Scientist: The starting design is a nanobody against a putative Se/S carrier protein-like domain-containing protein from Eubacteriales.

Target: MKIQEMYVIVFESTHYAIAAEKLLKQKNYQFDTIPTPREITANCGLSIMFNENLGHIKKDIEESNIKIKGIYEIKKTAKEKKVTEIN

Nanobody: QVQLQESGGGLVQAGGSLRLSCAASGSLSAYDVVGWYRQAPGKEREFVAAIIGRRITKYADSVKGRFTISRDNAKNTVYLQMNSLKPEDTAVYYCAVDNLFKDESDYWGQGTQVTVSS

The two are predicted to dock like this:
Amino acid sequence: MKIQEMYVIVFESTHYAIAAEKLLKQKNYQFDTIPTPREITANCGLSIMFNENLGHIKKDIEESNIKIKGIYEIKKTAKEKKVTEIN
Amino acid sequence: QVQLQESGGGLVQAGGSLRLSCAASGSLSAYDVVGWYRQAPGKEREFVAAIIGRRITKYADSVKGRFTISRDNAKNTVYLQMNSLKPEDTAVYYCAVDNLFKDESDYWGQGTQVTVSS
């Protein structure tokens, strides 16, 4: 299967991740809360995964003073998987 | 090591509806991605719809607003509700599963025929 335009936000703490989850839910964004993938970072925690509205989600998170460690783009094809930090 | 079996295909008139099911021999919760592809005669297999994680859905532009993908982990089954069917939806429909972060191969079903008559 081919997968593109998938994003994961990693937060500085679980409190920020919970705050982001609440914010995105209130604004009716399509997303999942997931355990932070070990393939992205060794840190335990919660992350937000989504496939749309990167610009709006990023803006809303920044305006709410929610601290992030990074945003990662995931692309997968039959031949390779690629995880790239964006910012 | 999952086996996928599609069902619910058949012949339907344009404007009609069908619901496809995909039963898995193993746990669907082991996969981050479940989806539907289709292949019409003489064409390449094309993406139809996917669920990524629990709630993220993607649709091909050609089916957006007409098709709905869902999953039932308790029944170990993926569904494709197809409404407002058109002759161009005629194809063999395939169920597939994959993982987003793990380095594993995807798995595919054998397909079910959908034929939409005008």

Numbering sequentially along each chain, how does it sit?

Colleague: Every structure and binding outcome here is computed, not measured. The nanobody's CDR2 lies along target Gln30 to Asp32. In CDR3, Leu100 and Phe101 cover a hydrophobic patch around target Met49 and Ile74, and Asp98 forms a salt bridge with target Lys76. Binder Val33, Tyr37, Ala96, Asp98 and Trp108 surround the target's N-terminal Met1.

Scientist: Does Ala30→Val with Glu104→Asp give a gain in affinity?

Colleague: Yes, predicted affinity improves, making this the best design so far. In CDR1, Val30 packs against target Ile34, where alanine had no lasting contact. In CDR3, Glu104 only grazed target Lys76, while Asp104 makes a backbone-to-backbone hydrogen bond with target Lys79. Binder Tyr31 also settles onto target Ile34 and Pro35. Either replacement could be responsible.

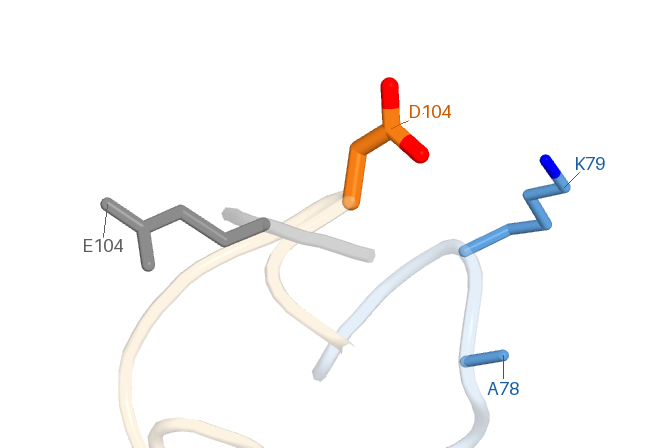
Glu104→Asp near target Ala78 and Lys79, with the old side chain gray, the new one orange and target residues blue. The close-ups each come from a single predicted structure, whose polar contacts are dashed; the discussion ignores those that don't recur across predictions.

Scientist: Thr57→Asn with Asp103→Gly: keep or toss, binding-wise?

Colleague: Toss; predicted binding worsens. Position 57 in CDR2 only brushes the target either way. Asp103 in CDR3 rested against target Glu80 and hydrogen-bonded to the Lys81 backbone. Glycine does neither, and binder Asp104 loses its bond too, so a loosened loop seems the likelier cause.

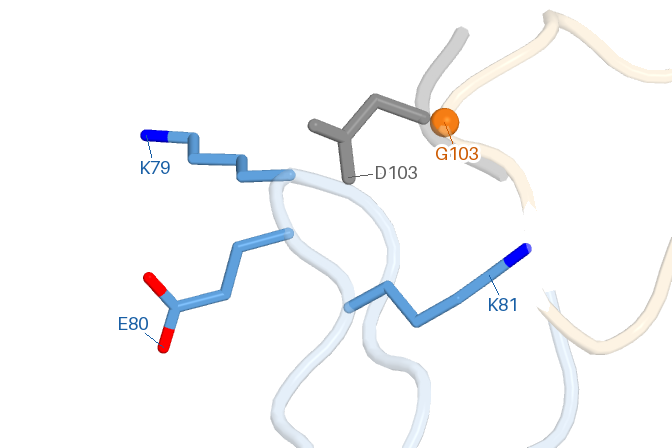
Asp103→Gly beside target Lys79, Glu80 and Lys81.

Scientist: Is Leu100→His harmful or helpful?

Colleague: Very harmful, the prediction says. Leucine sat against target Ile3, Met6 and Ile74. Histidine leaves Ile3, reaches Lys76 and hydrogen-bonds to the Ile74 backbone, while binder Asp103 loses its contacts. A polar ring probably suits this greasy surface poorly.

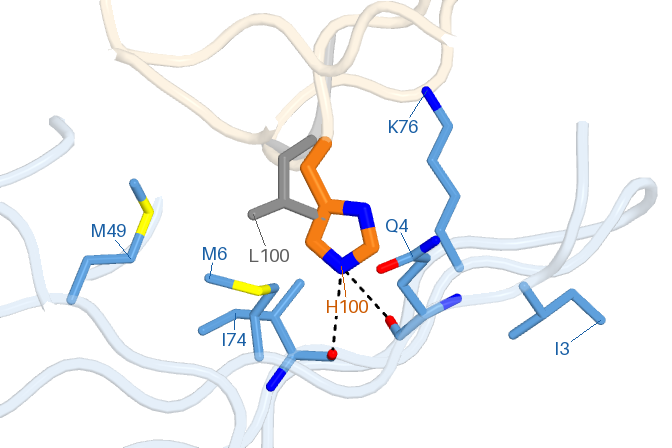
Leu100→His among target Ile3, Met6, Ile74 and Lys76.

Scientist: Does Tyr31→Trp with Asp104→Tyr raise affinity?

Colleague: No, modelled affinity falls. Tyr31 lay on target Ile34, Pro35 and Pro37, hydrogen-bonding to the Pro35 backbone. The bulkier tryptophan shifts to Pro37 and Met49 without that bond. Tyr104 leans on target Lys79 but loses the backbone bond there. Either loss could matter.

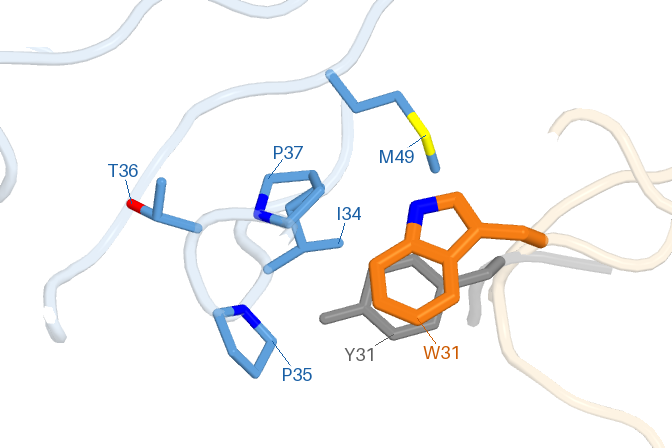
Tyr31→Trp near target Ile34, Pro35, Pro37 and Met49.

Scientist: And Asp106→Glu: keep or toss?

Colleague: Keep; computed binding improves, and this becomes the best design so far. This CDR3 aspartate hardly reached target Ala78. Glutamate packs against Ala78 and Met1 and hydrogen-bonds to the Met1 backbone. The extra methylene seemingly lets the same charge reach the target's N-terminus.

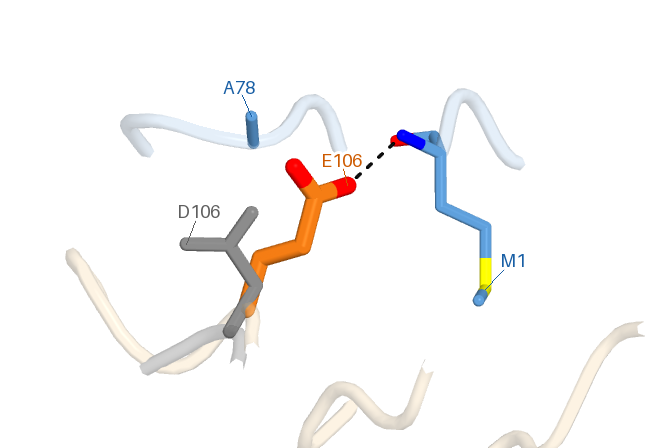
Asp106→Glu with target Met1 and Ala78.

Scientist: Is Asp104→Tyr alone harmful or helpful?

Colleague: Neither, apparently; predicted binding is about the same, so Asp104 stays. The backbone bond to target Lys79 survives here, and the ring's added packing brings no evident benefit. That points toward Trp31 as the trouble in the earlier pair, though the background differs slightly.

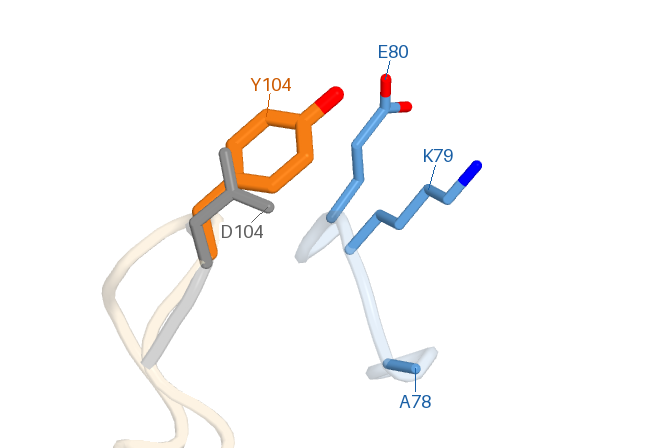
Asp104→Tyr beside target Ala78, Lys79 and Glu80.

Scientist: Is Ser105→Thr a gain-of-affinity replacement?

Colleague: No, expected affinity is essentially unchanged, and serine stays. Both residues only skim target Lys76 and Ala78, so the added methyl probably has little to press against.

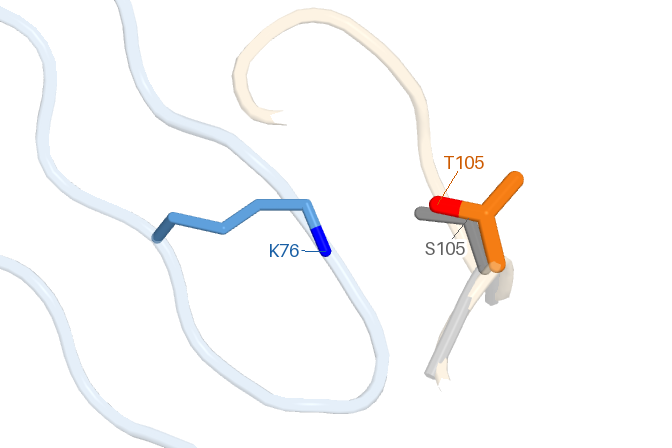
Ser105→Thr near target Lys76.

Scientist: Tyr31→Phe: keep or toss?

Colleague: Toss; predicted binding is much worse. Only a hydroxyl is removed, yet both the bond to target Pro35 and the ring's packing disappear, and binder Val30 leaves target Ile34. The hydroxyl plausibly holds this part of CDR1 in place.

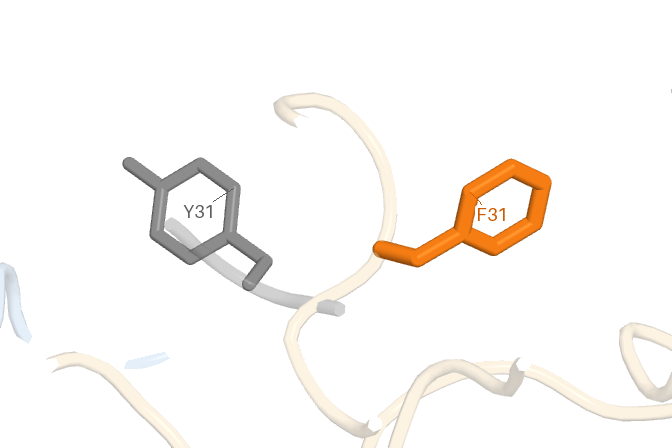
Tyr31→Phe, with the old binder laid onto the new pose and no target residue close enough to draw.

Scientist: Is Asp98→Trp with Ser105→Lys harmful or helpful?

Colleague: Harmful, by the prediction. Trp98 touches target Met1, Ile3 and Lys76 but gives up aspartate's salt bridge to Lys76. Lys105 loses serine's faint contact. Removing an acid and adding a base near a target lysine may both be costly.

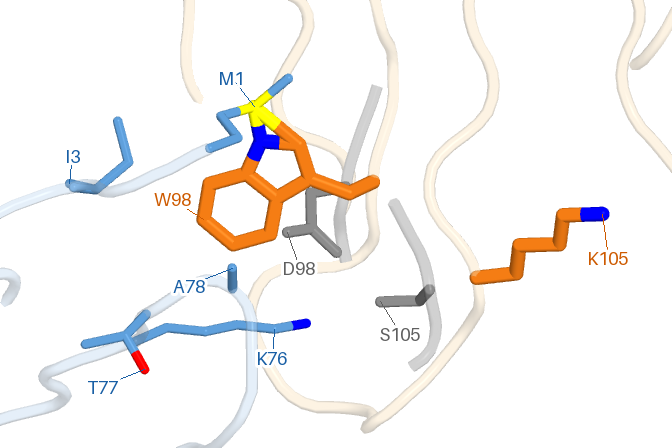
Asp98→Trp and Ser105→Lys near target Met1, Ile3, Lys76 and Ala78.

Scientist: Does Tyr31→Ala with Glu106→Ser gain affinity?

Colleague: No, computed affinity drops sharply. Alanine retains none of tyrosine's contacts with target Ile34, Pro35 and Pro37. Ser106 bonds to the backbone of target Ala78 but no longer reaches Met1. Both shorten side chains that looked useful, so both may contribute.

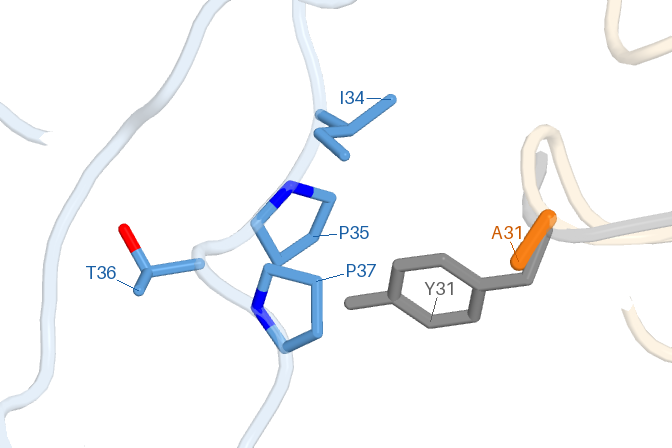
Tyr31→Ala beside target Ile34, Pro35 and Pro37.

Scientist: Gly53→Leu with Arg55→Ser: keep or toss?

Colleague: Toss; modelled binding worsens greatly. In CDR2, Leu53 packs against target Asp32, Ile34 and Met49, which glycine hardly approached. Ser55 keeps arginine's backbone bond to Asp32 and adds bonds to Asp32 and the Phe31 backbone. But binder Val30 and Tyr31 lose target Ile34, and Tyr31 its Pro35 bond. Perhaps leucine crowds them out.

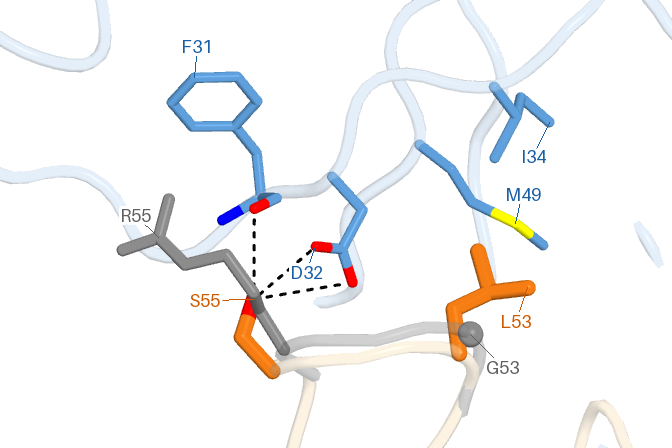
Gly53→Leu and Arg55→Ser with target Phe31, Asp32, Ile34 and Met49.

Scientist: Is Arg54→Tyr with Phe101→Asn harmful or helpful?

Colleague: Helpful, the prediction says, and this is now the best design so far. Tyr54 keeps arginine's backbone bond to target Asp32. Asn101 abandons phenylalanine's packing on target Val8, Pro37, Glu39, Met49 and Ile74, and hydrogen-bonds to Lys81. Elsewhere, binder Val33 gains target Gln4, and Tyr37 bonds to the backbone of target Lys2. The nanobody may be reseating, but the contacts don't clearly explain the gain or say which replacement earns it.

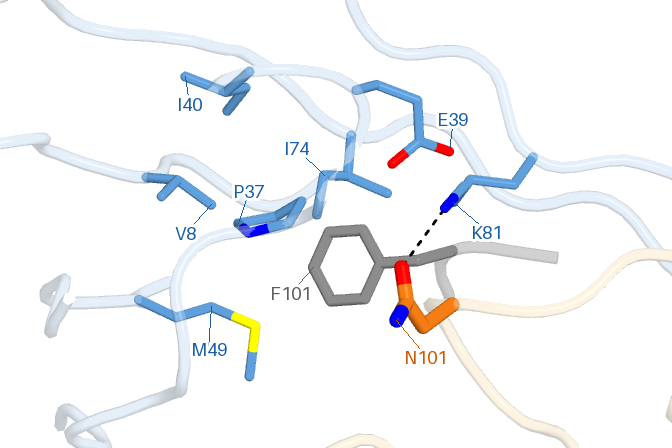
Phe101→Asn among target Val8, Pro37, Met49, Ile74 and Lys81.

Scientist: Does Gly35→Arg with Ile56→Ser improve affinity?

Colleague: No, predicted affinity falls steeply. Gly35 in CDR1 sat just beside target Met1. Arginine bonds to target Gln4, but binder Val33 and Tyr37 lose Met1, suggesting there is too little room. Ser56 also trades isoleucine's hydrophobic contact with target Phe31 for Asn51.

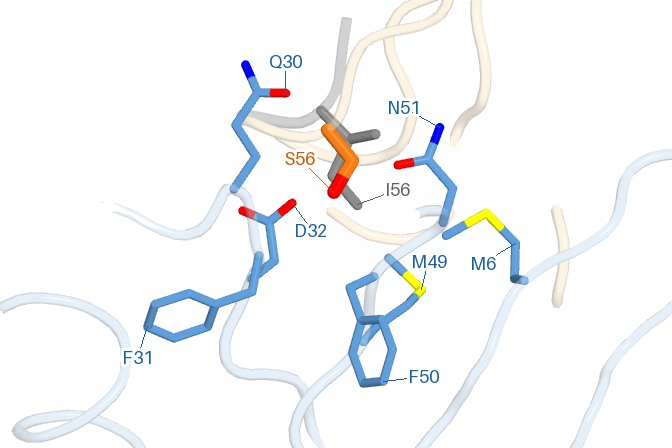
Ile56→Ser near target Phe31, Met49, Phe50 and Asn51.

Scientist: Val33→Pro with Ile56→Trp: keep or toss?

Colleague: Toss; the mutant is predicted to be far worse, with no reliable binding arrangement. Val33 lay against target Met1 and Gln4, and Ile56 against target Phe31. Proline might distort the backbone and tryptophan might be too large, but there are no trustworthy new contacts to check.

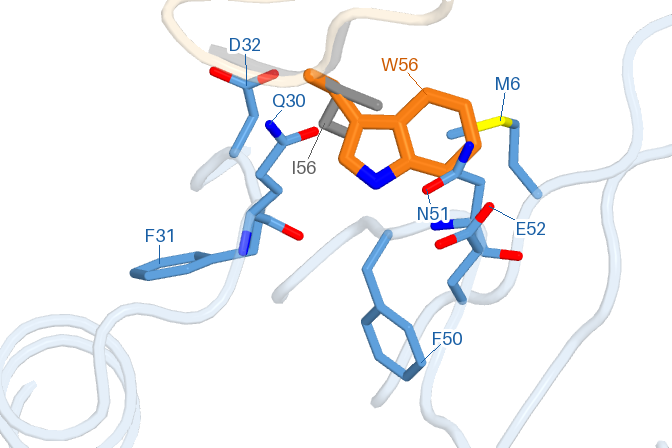
Ile56→Trp laid onto the earlier design's pose, near target Met6, Phe31 and Phe50.

Scientist: Is Gly53→Asn with Asp98→Phe harmful or helpful?

Colleague: Very harmful in the prediction, and the mutant's placement is again uncertain. Phenylalanine cannot form Asp98's salt bridge with target Lys76, and asparagine adds bulk where glycine skirted target Asp32. Both echo earlier losses, though neither is tested alone.

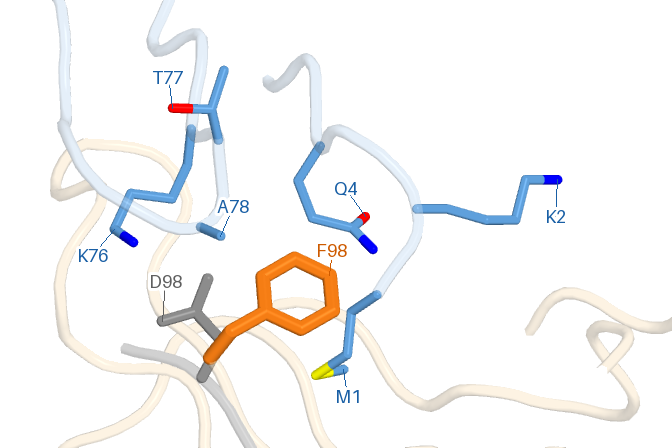
Asp98→Phe laid onto the earlier design's pose, near target Met1, Gln4 and Lys76.

Scientist: Does Tyr54→Arg with Lys102→Glu bring a gain in affinity?

Colleague: No, expected affinity is far lower, and no convincing complex emerges. Tyr54 and Lys102 made backbone bonds to target Asp32 and Lys76, respectively, which other side chains could in principle preserve. Earlier designs accommodated Arg54, so suspicion leans toward Glu102, but the contacts offer no explanation.

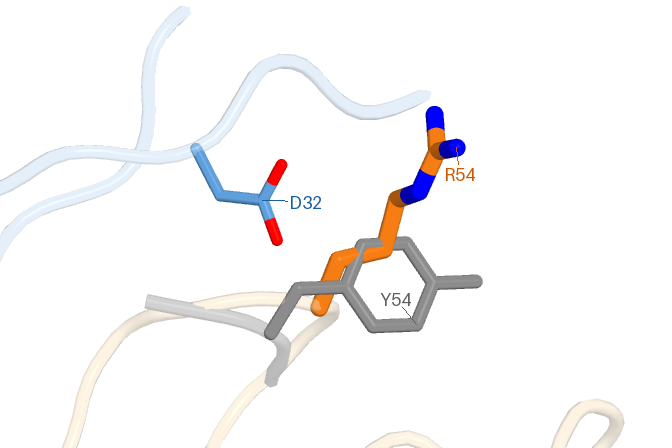
Tyr54→Arg beside target Asp32.

Scientist: Tyr31→His with Asp104→Ser: keep or toss?

Colleague: Toss; computed binding is much worse. Histidine still touches target Ile34 but misses the Pro35 backbone bond, perhaps because it is shorter. Ser104's backbone bond moves from target Lys79 to Ala78. Given the phenylalanine result, position 31 is the stronger suspect.

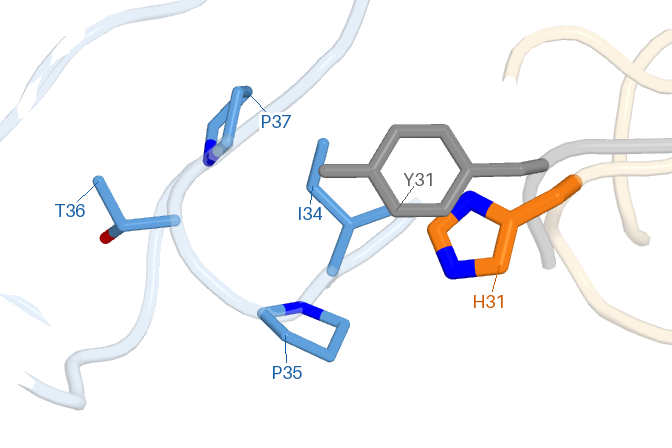
Tyr31→His beside target Ile34, Pro35 and Pro37.

Scientist: Is Val33→Ile with Ser105→Arg harmful or helpful?

Colleague: Strongly harmful, as modelled. Ile33 keeps valine's contacts with target Met1 and Gln4, while Arg105 loses serine's light touch on target Lys76 and Ala78. Binder Tyr31 also slips off target Ile34. Crowding or repulsion from nearby target lysines is possible, but these changes hardly explain so large a drop.

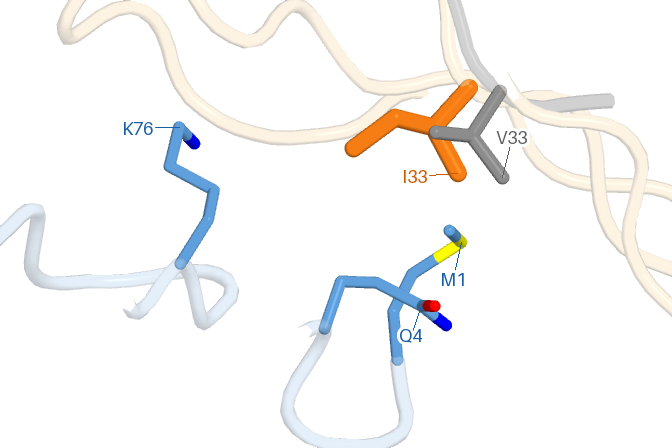
Val33→Ile near target Met1, Gln4 and Lys76.

Scientist: Does Ile56→Leu with Lys58→Gln raise affinity?

Colleague: No, predicted affinity declines. Leu56 spreads beyond target Phe31 onto Met6, Gln30, Met49 and Phe50. However, Gln58 in CDR2 loses lysine's hydrogen bond to target Gln4, and binder Tyr37 lets go of target Lys2. The wider packing apparently fails to compensate.

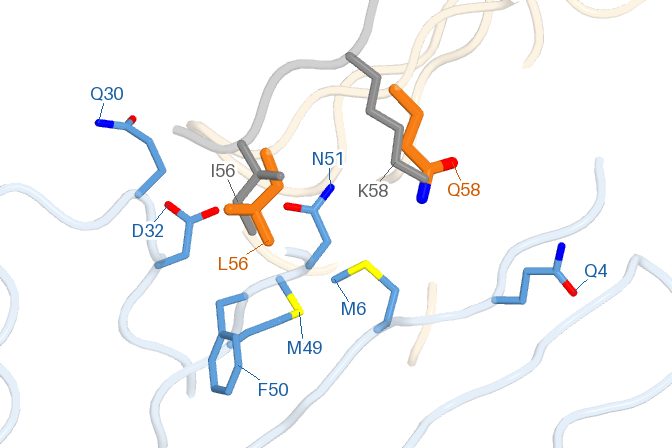
Ile56→Leu and Lys58→Gln near target Gln4, Met6, Met49 and Phe50.

Scientist: Which design comes out best overall?

Colleague: The one carrying Ala30→Val, Arg54→Tyr, Phe101→Asn, Glu104→Asp and Asp106→Glu. It is predicted to bind far better than the start, with a confidently modelled interface.

Final sequence: QVQLQESGGGLVQAGGSLRLSCAASGSLSVYDVVGWYRQAPGKEREFVAAIIGYRITKYADSVKGRFTISRDNAKNTVYLQMNSLKPEDTAVYYCAVDNLNKDDSEYWGQGTQVTVSS

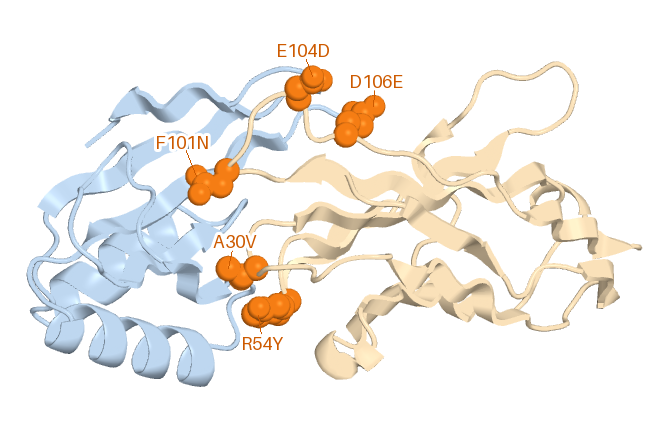
The final complex, with the target pale blue, the binder pale orange and side chains that differ from the start as orange spheres.

Scientist: So what does this target want from a binder?

Colleague: Judging by single replacements, the predictions favor tyrosine at binder position 31, bonding to the backbone of target Pro35; hydrophobic leucine at 100, against the target's Met6 patch; and glutamate at 106, long enough to reach target Met1. That methionine is also enclosed by binder Val33, Tyr37, Ala96 and Trp108.

Paired replacements give weaker support for acidic Asp98 facing target Lys76, Asp103 bonding to the target's Lys81 backbone, Ile56 on target Phe31, and Lys58 bonding to target Gln4. Val30 with Asp104, and Tyr54 with Asn101, are favored as pairs. Position 104 tolerates tyrosine when its backbone bond holds, and 105 accepts serine or threonine.

The predictions disfavor losing Tyr31's hydroxyl or putting histidine at 100. More tentatively, they argue against enlarging Gly35 or Gly53, or placing an aromatic at 98, an acid at 102 or a positive charge at 105. Extra contacts at one position often come with lost ones elsewhere, so judge each replacement across the whole interface.